# An antibody Fv against a Bacillaceae XRE family transcriptional regulator

Target sequence: MERGKLGRRIKAFRKLKGYTQAGLAKKLDMPIMNLGDVERGKQQATDELIGQIADQLHISRRELQDEASRDRMDE

Starting Fv: VH: EVQLVESGGGLVQPGGSLRLSCATSGFTFSNYRMSWVRQAPGKGLVWIGEVNGDGSLTNYTPSLKDQFTISRDNAKNTLYLQMNSLRAEDTAVYYCTRGMDYTSDDGYNYLEYWGQGTLVTVSS VL: DIQMTQSPSSLSASVGDRVTITCRASQDIYKDLNWYQQKPGKAPKLLIYYASRLQSGVPSRFSGSGSGTDFTFTISSLQPEDIATYYCQQDNYPYSTFGQGTKLEIK

Modelled complex:
């Protein structure tokens, strides 16, 4: 998945689950700047980070990375 | 009041180096992504690069990557642009700009605040 | 590298005219497209971000639309103070790219 698209999906699912960017960063024990850079497509998410985000949001890795089901969430 | 003030421009010979500064005030500097943009006289805008809030990540226009280095000193609220191996085509007004607010939940990286620029002239 | 192509390079229009400027990206940039206005001797001013969102304090006669590769900027009723050069900017990739600019003049 393209870096910018993954970042938009992370943001969309984060917002759907009721997390602020700062709130999710805190739950993941990571700096807000790192999550912000990933969501904006400025830095690529590692496979480990993708798994951690999916776990915290209670969705599968496939659901987080699958473009077909969540395109409308990226505002 | 948000202020961005570029300095350090001037006349430099081809092959020379120059460091530009951007003094900032009126906002919490470390909360923002910062960028440099240049404009040659009578020409369009060219994005040079950016640095994240703590200085740990920089991104550049690929063709300019080897020539320019962006850094910041958050203790001094100052953004820097190191320019090396300058050529006539690098003659431009250099703008400091403020981008993404890391404390905002929206995370848009538009360039809302711009300095007035500093002129760099590369001429023998 | 992402190329941003603006059309037209320049145009002249009368006060009250509807003005349309387009911006085409060489690759899909989603909605990560901003529009700036630059008046002679001044720094650029942000008008529109995220393809269609109007920045605070910007008159409602300015609007933007588009997604993917094709974007449109519109001034619904041209005013004398709108004489400027307009730039699009993509920010979908780690690096950003401006279009070449469109110079707008009043007849």
């Amino acid at each position: 998945m393209e870096r910018g698209k993954l970042g938009r999906r992370i943001k969309a699912f984060r917002k759907l689950k009721g997390y602020t960017q700062a709130g999710l960063a805190k739950k993941l024990d990571m700096p807000i700047m790192n999550l912000g850079d990933v969501e904006r497509g400025k830095q690529q998410a590692t496979d480990e980070l993708i798994g951690q985000i999916a776990d915290q949001l209670h969705i599968s890795r496939r659901e987080l990375q699958d473009e077909a089901s969540r395109d409308r969430m990226d505002e | 009041e948000v202020q961005l003030v570029e300095s350090g421009g001037g006349l430099v010979q081809p092959g020379g180096s120059l460091r530009l500064s951007c003094a900032t005030s009126g906002f919490t500097f470390s909360n923002y992504r910062m960028s440099w943009v240049r404009q040659a006289p009578g020409k369009g805008l060219v994005w040079i690069g950016e640095v994240n809030g703590d200085g740990s990540l920089t991104n550049y226009t690929p063709s300019l990557k080897d020539q320019f280095t962006i850094s910041r000193d958050n203790a001094k609220n100052t953004l820097y642009l190191q320019m090396n191996s300058l050529r006539a085509e690098d003659t431009a007004v250099y703008y400091c700009t403020r981008g993404m607010d890391y404390t905002s939940d929206d995370g848009y990286n538009y360039l809302e605040y711009w300095g007035q620029g500093t002129l760099v002239t590369v001429s023998s | 590298d992402i190329q941003m192509t603006q059309s037209p390079s320049s145009l002249s229009a009368s006060v009250g005219d509807r003005v349309t400027i387009t911006c085409r990206a060489s690759q899909d940039i989603y909605k990560d497209l901003n529009w700036y206005q630059q008046k002679p001797g001044k720094a650029p001013k942000l008008l529109i971000y995220y393809a269609s969102r109007l920045q605070s304090g910007v008159p409602s006669r300015f609007s933007g639309s588009g997604s993917g590769t094709d974007f449109t900027f519109t001034i619904s009723s041209l005013q004398p103070e709108d004489i400027a050069t307009y730039y699009c900017q993509q920010d979908n990739y780690p690096y950003s790219t401006f279009g070449q600019g469109t110079k707008l003049e009043i007849k």

The site was largely helical and basic. The Fv surrounded Asp37, Arg40 and Lys42, while CDR-H3 reached across to Lys11, Arg14 and Lys15. Binder residues carry H: or L: for the heavy or light chain, numbered sequentially along each; target residues have no prefix. Each mutant was built on the best design so far, called the reference. All structures and binding effects were computed, not measured, and may be mistaken.

## 1. H:L57G/H:N109S

H:Leu57 in CDR-H2 packed against Asp37, Lys42 and Gln43, while H:Asn109 in CDR-H3 grazed Arg40 and Lys42. Carrying both substitutions, the modelled complex appeared less stable than the reference. Neither new residue held a steady contact, and L:Tyr93 lost its backbone hydrogen bond to Lys42. Lost leucine packing was a plausible cause, though the pair could not be separated.

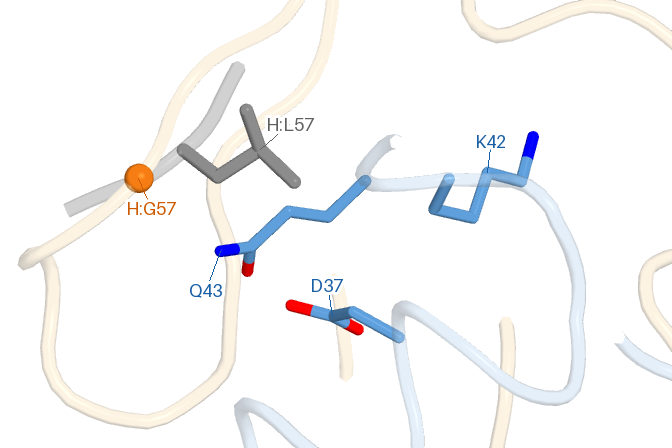
H:L57G beside Asp37, Lys42 and Gln43, with the old side chain gray, the new one orange and target residues blue. In every panel, a dashed line is a polar contact in that particular model; some don't hold up in repeat predictions, and the text doesn't count them.

## 2. H:L57S

Here the same leucine was replaced alone, and binding was predicted to be worse. Serine only brushed Gln43, and H:Asn52 lost its hydrogen bond to Asp37. Both mutants suggested that position 57 needed enough hydrocarbon to cover this patch.

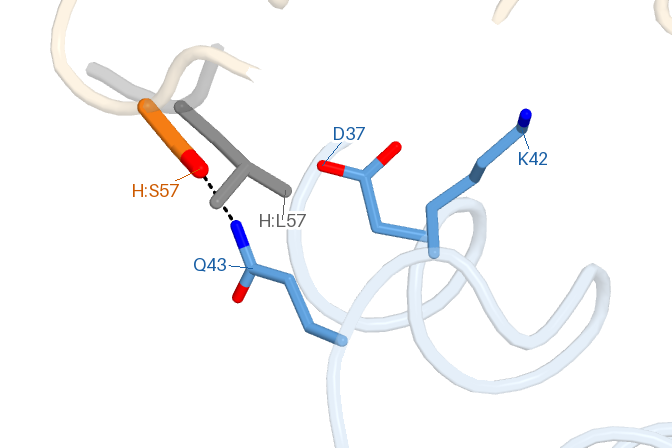
H:L57S with Asp37, Lys42 and Gln43.

## 3. H:R33W

H:Arg33 in CDR-H1 formed a salt bridge with Asp37 and lay against Lys42. With tryptophan there, the Fv was expected to bind far less strongly. No reliable pose emerged, perhaps because a bulky neutral ring could not replace the charge pair.

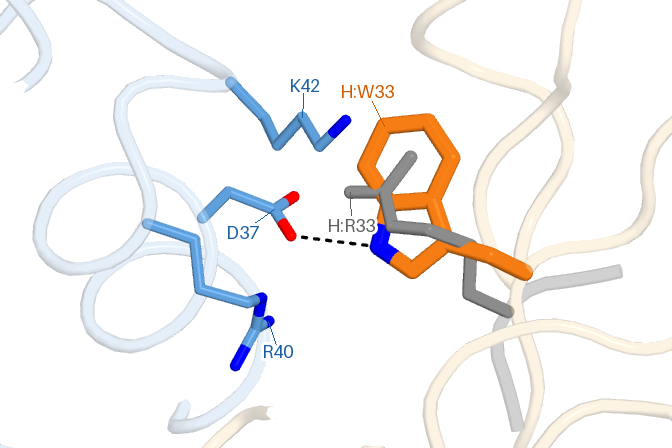
H:R33W with Asp37, Arg40 and Lys42.

## 4. L:Y50W/L:N92W

L:Tyr50 in CDR-L2 skimmed Asp74 and Glu75, and L:Asn92 in CDR-L3 skimmed Glu2, Gly4 and Arg8. The two tryptophans reduced predicted binding. L:Trp92 packed against Gly4 and Arg8, but L:Trp50 remained peripheral and the L:Tyr93 bond to Lys42 disappeared. The added bulk may have displaced CDR-L3.

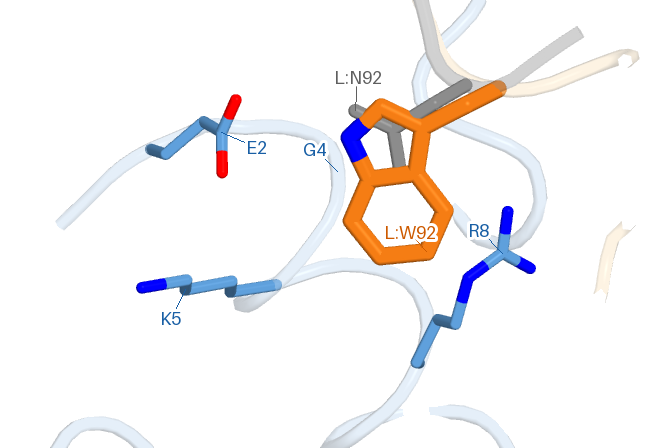
L:N92W with Glu2, Gly4, Lys5 and Arg8.

## 5. H:M100L/H:N109W

H:Met100 in CDR-H3 rested on Gly36 and Arg40, and H:Asn109 lightly touched Arg40 and Lys42. Introduced into the reference, these substitutions produced a large loss in computed binding. The complex could not be placed with confidence. Crowding around Arg40 was conceivable, from either side chain.

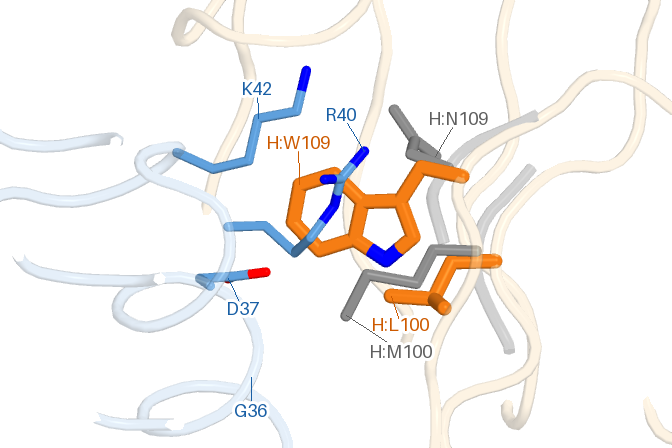
H:M100L and H:N109W with Gly36, Asp37, Arg40 and Lys42.

## 6. L:Y93P

L:Tyr93 in CDR-L3 hydrogen-bonded to Lys42 through its backbone. With proline in place, predicted binding stayed about level, and the reference was retained. The ring packed against Arg40, Gly41 and Lys42, apparently making up for the lost bond.

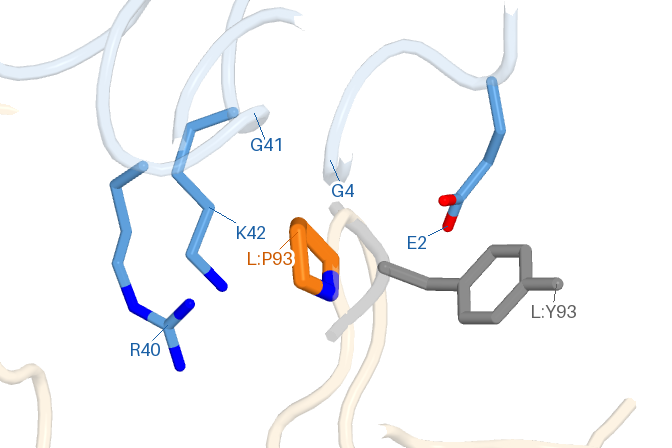
L:Y93P with Arg40, Gly41 and Lys42.

## 7. H:N109V

This mutant changed only H:Asn109, at the fringe of Arg40 and Lys42. Carrying valine, the complex appeared less stable in the model. Valine did pack against Arg40, but a nonpolar group may have been a poor neighbour for these charges.

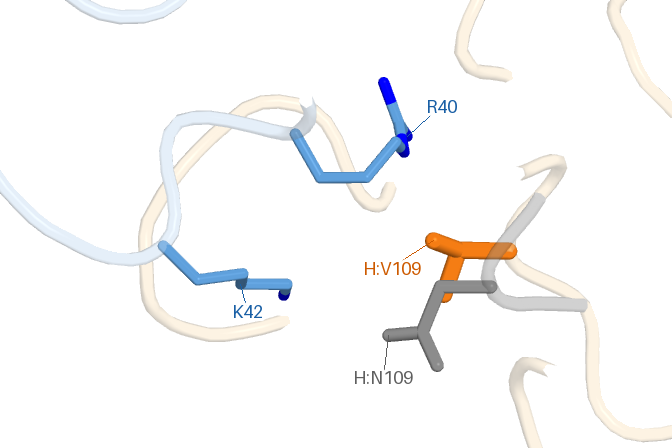
H:N109V with Arg40 and Lys42.

## 8. H:N109E

With glutamate replacing that same asparagine, the Fv was predicted to bind about equally well, so the reference stood. H:Glu109 formed a salt bridge with Arg40. L:Tyr93 exchanged its Lys42 bond for contacts with Gly4, Arg8 and Gly41, and L:Pro94 left Arg3. Gains and losses probably cancelled.

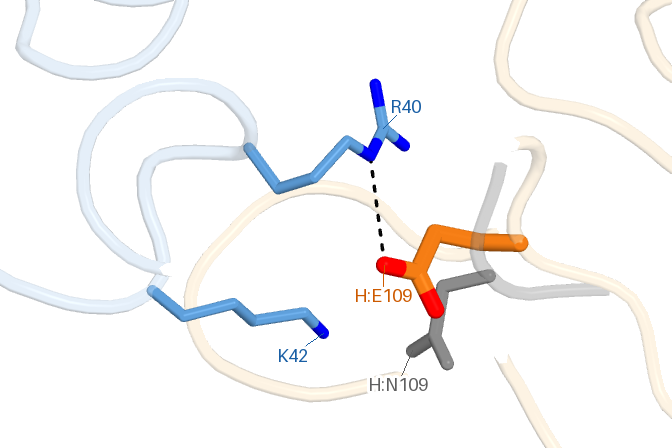
H:N109E with Arg40 and Lys42.

## 9. H:N59H/L:Y93P

H:Asn59 in CDR-H2 made only glancing contact with Lys42, to which the L:Tyr93 backbone was bonded. So edited, the Fv was expected to bind more strongly, and it became the reference. H:His59 packed against Lys42 and hydrogen-bonded to its backbone, while L:Pro93 again covered Arg40, Gly41 and Lys42. Since proline alone had been neutral, the gain likely came from histidine's longer reach, alone or helped by the proline.

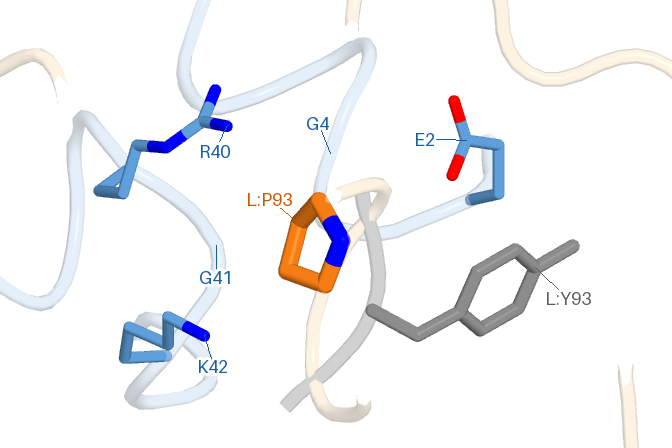
L:Y93P with Arg40, Gly41 and Lys42.

## 10. H:N52Y

H:Asn52 in CDR-H2 lay against Met33 and hydrogen-bonded to Asp37. Tyrosine sharply reduced predicted binding and left the pose uncertain. Its ring was probably too large to preserve that short polar contact.

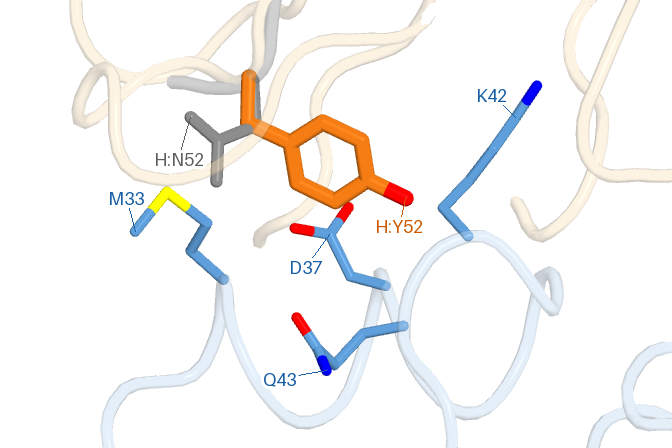
H:N52Y laid onto the earlier design's pose, with Met33, Asp37, Lys42 and Gln43.

## 11. H:Y108I/L:Y30P

H:Tyr108 in CDR-H3 brushed Lys11, and L:Tyr30 in CDR-L1 packed against Arg8. Together the substitutions produced a loss in modelled binding. Isoleucine made no lasting contact and proline scarcely reached Arg8; H:Met100 also left Gly36, and L:Pro93 left Arg40. Removing either aromatic ring could have loosened the fit.

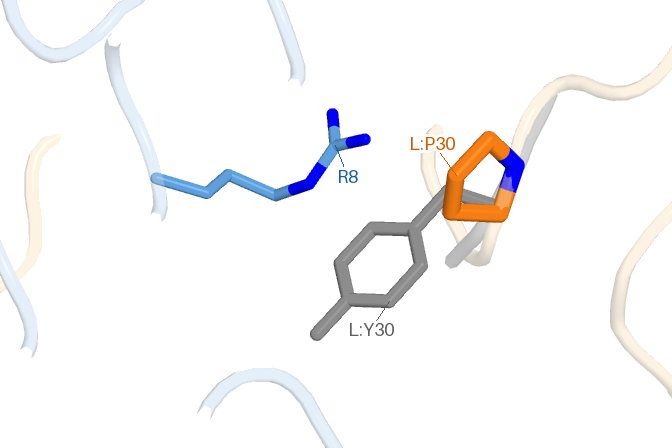
L:Y30P with Arg8.

## 12. H:G107R/L:P93M

H:Gly107 in CDR-H3 just reached Arg40, while L:Pro93 lay along Arg40, Gly41 and Lys42. With both replaced, predicted binding fell steeply. H:Arg107 only grazed Arg40, and L:Met93 packed against Arg3 instead. The H:Met100 contact with Gly36 and the H:Asp106 backbone bond to Lys11 were lost. Charge repulsion and lost proline packing were both plausible causes.

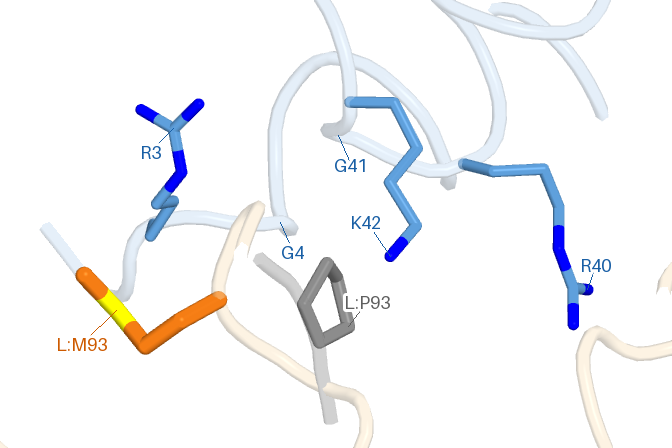
L:P93M with Arg3, Arg40, Gly41 and Lys42.

## 13. H:M100Q

H:Met100 packed against Gly36 and Arg40. Carrying glutamine, the modelled complex appeared more stable, and this mutant became the reference. Yet glutamine touched both residues only lightly, and H:Arg33 now sat near the like charge of Lys42. The contacts did not explain the gain, although an amide may have suited these charged surroundings better.

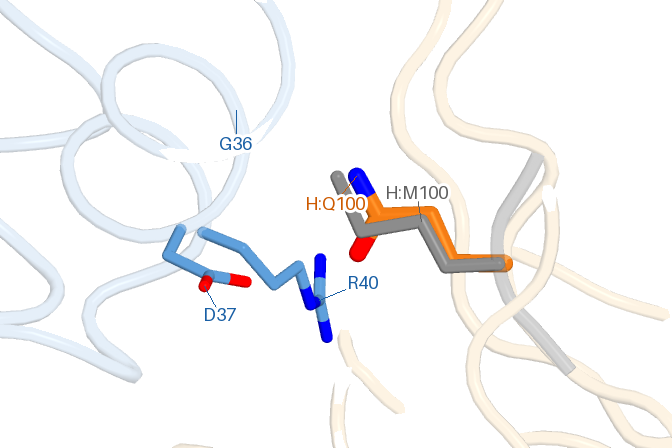
H:M100Q with Gly36, Asp37 and Arg40.

## 14. H:D106Y

H:Asp106 in CDR-H3 bonded to Lys11 through its backbone. With tyrosine there, binding was predicted to be much worse, and no dependable pose was found. The small acid may have mattered for loop shape or for attraction to Lys11 and Lys15, the latter its salt-bridge partner in the starting design.

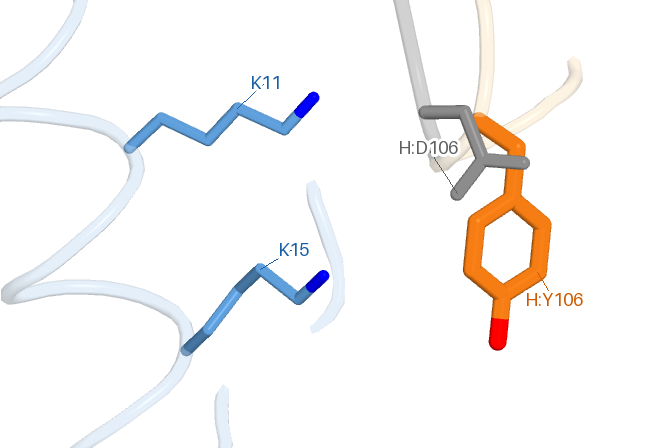
H:D106Y with Lys11 and Lys15.

## 15. H:R33M/L:D91I

H:Arg33 paired with Asp37, while L:Asp91 in CDR-L3 formed salt bridges with Arg40 and Lys42 and a backbone bond to Arg40. The double mutant was expected to bind far less strongly. Methionine kept only the Lys42 packing, and isoleucine had no stable contact. The L:Asp32 bridge to Arg40 and the backbone bonds from H:Asp105 and H:Asp106 also went. New packing on Arg40 by H:Gln100 and H:Tyr102, and a bridge from H:Asp106 to Lys11, apparently could not replace the central charge network.

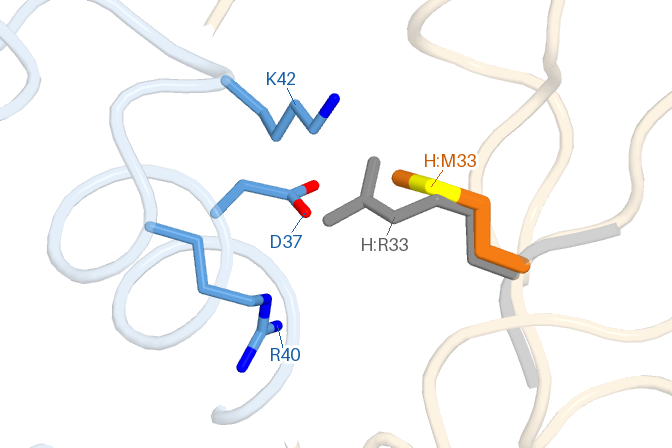
H:R33M with Asp37, Arg40 and Lys42.

## 16. L:D91W

This substitution removed the acid bridging Arg40 and Lys42 while keeping H:Arg33. It greatly reduced computed binding and gave no trustworthy pose. As with isoleucine, losing the carboxylate was a likely cause, here perhaps compounded by bulk.

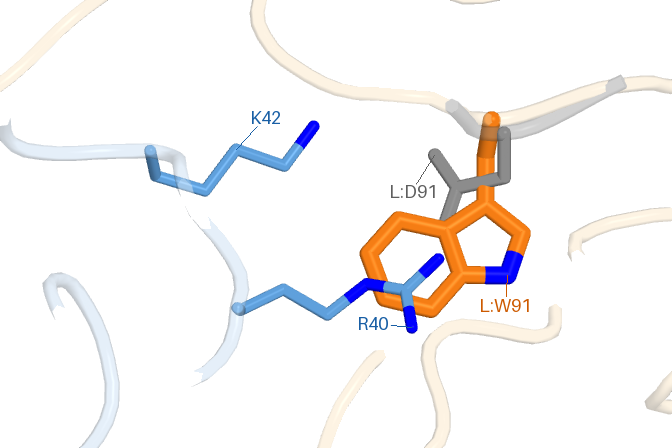
L:D91W laid onto the earlier design's pose, with Arg40 and Lys42.

## 17. H:Y102K

H:Tyr102 in CDR-H3 packed against Met33 and Asp37 and hydrogen-bonded to the latter. Introduced into the reference, lysine produced a large predicted loss, with the pose unresolved. Although opposite in charge to Asp37, it presumably could not replace the ring's broad packing surface.

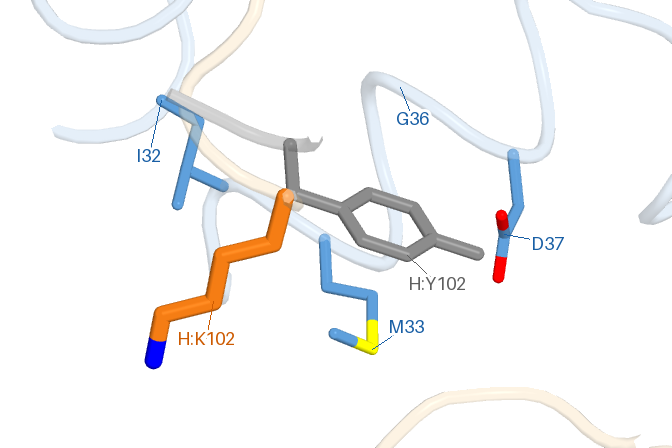
H:Y102K with Ile32, Met33, Gly36 and Asp37.

## 18. H:N52R/H:D54R

H:Asn52 and H:Asp54 in CDR-H2 both touched Met33, and the asparagine also bonded to Asp37. With two arginines in place, predicted binding fell sharply and no convincing pose remained. Excess size at position 52 would fit the tyrosine result, but added positive charge or the change at 54 could also have been responsible.

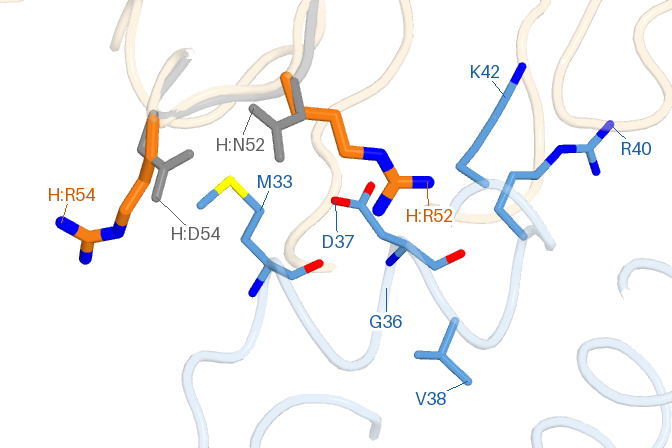
H:N52R and H:D54R laid onto the earlier design's pose, with Met33, Asp37, Arg40 and Lys42.

## The final design and what the target wanted

The best design was mutant 13, carrying H:N59H/H:M100Q/L:Y93P. Its interface was confidently modelled, and it was predicted to bind far better than the starting Fv.

Final Fv: VH: EVQLVESGGGLVQPGGSLRLSCATSGFTFSNYRMSWVRQAPGKGLVWIGEVNGDGSLTHYTPSLKDQFTISRDNAKNTLYLQMNSLRAEDTAVYYCTRGQDYTSDDGYNYLEYWGQGTLVTVSS VL: DIQMTQSPSSLSASVGDRVTITCRASQDIYKDLNWYQQKPGKAPKLLIYYASRLQSGVPSRFSGSGSGTDFTFTISSLQPEDIATYYCQQDNPPYSTFGQGTKLEIK

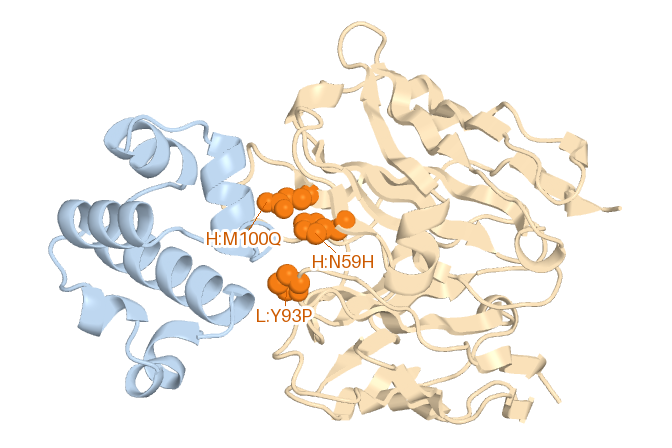
The whole final complex, with the target pale blue, the binder pale orange and side chains that differ from the start as orange spheres.

The predictions favored a close polar fit around Asp37, Arg40 and Lys42. Asp37 was best served by arginine at H:33, a compact amide at H:52 and tyrosine at H:102, which also covered Met33. Arg40 and Lys42 favored an acid at L:91, supported by L:Asp32 and H:Glu50; those two were never varied, nor was H:Asp105, which paired with Arg14. Around this core, the models preferred leucine at H:57, histidine at H:59 alongside proline at L:93, glutamine at H:100 and aspartate at H:106. H:109 tolerated glutamate as well as asparagine, but valine was less suitable.

The predictions argued against shrinking H:Leu57, neutralizing the central salt bridges, putting large aromatics in place of polar contact residues, and adding positive charge against this basic surface. Extra contacts alone were no assurance of better predicted binding.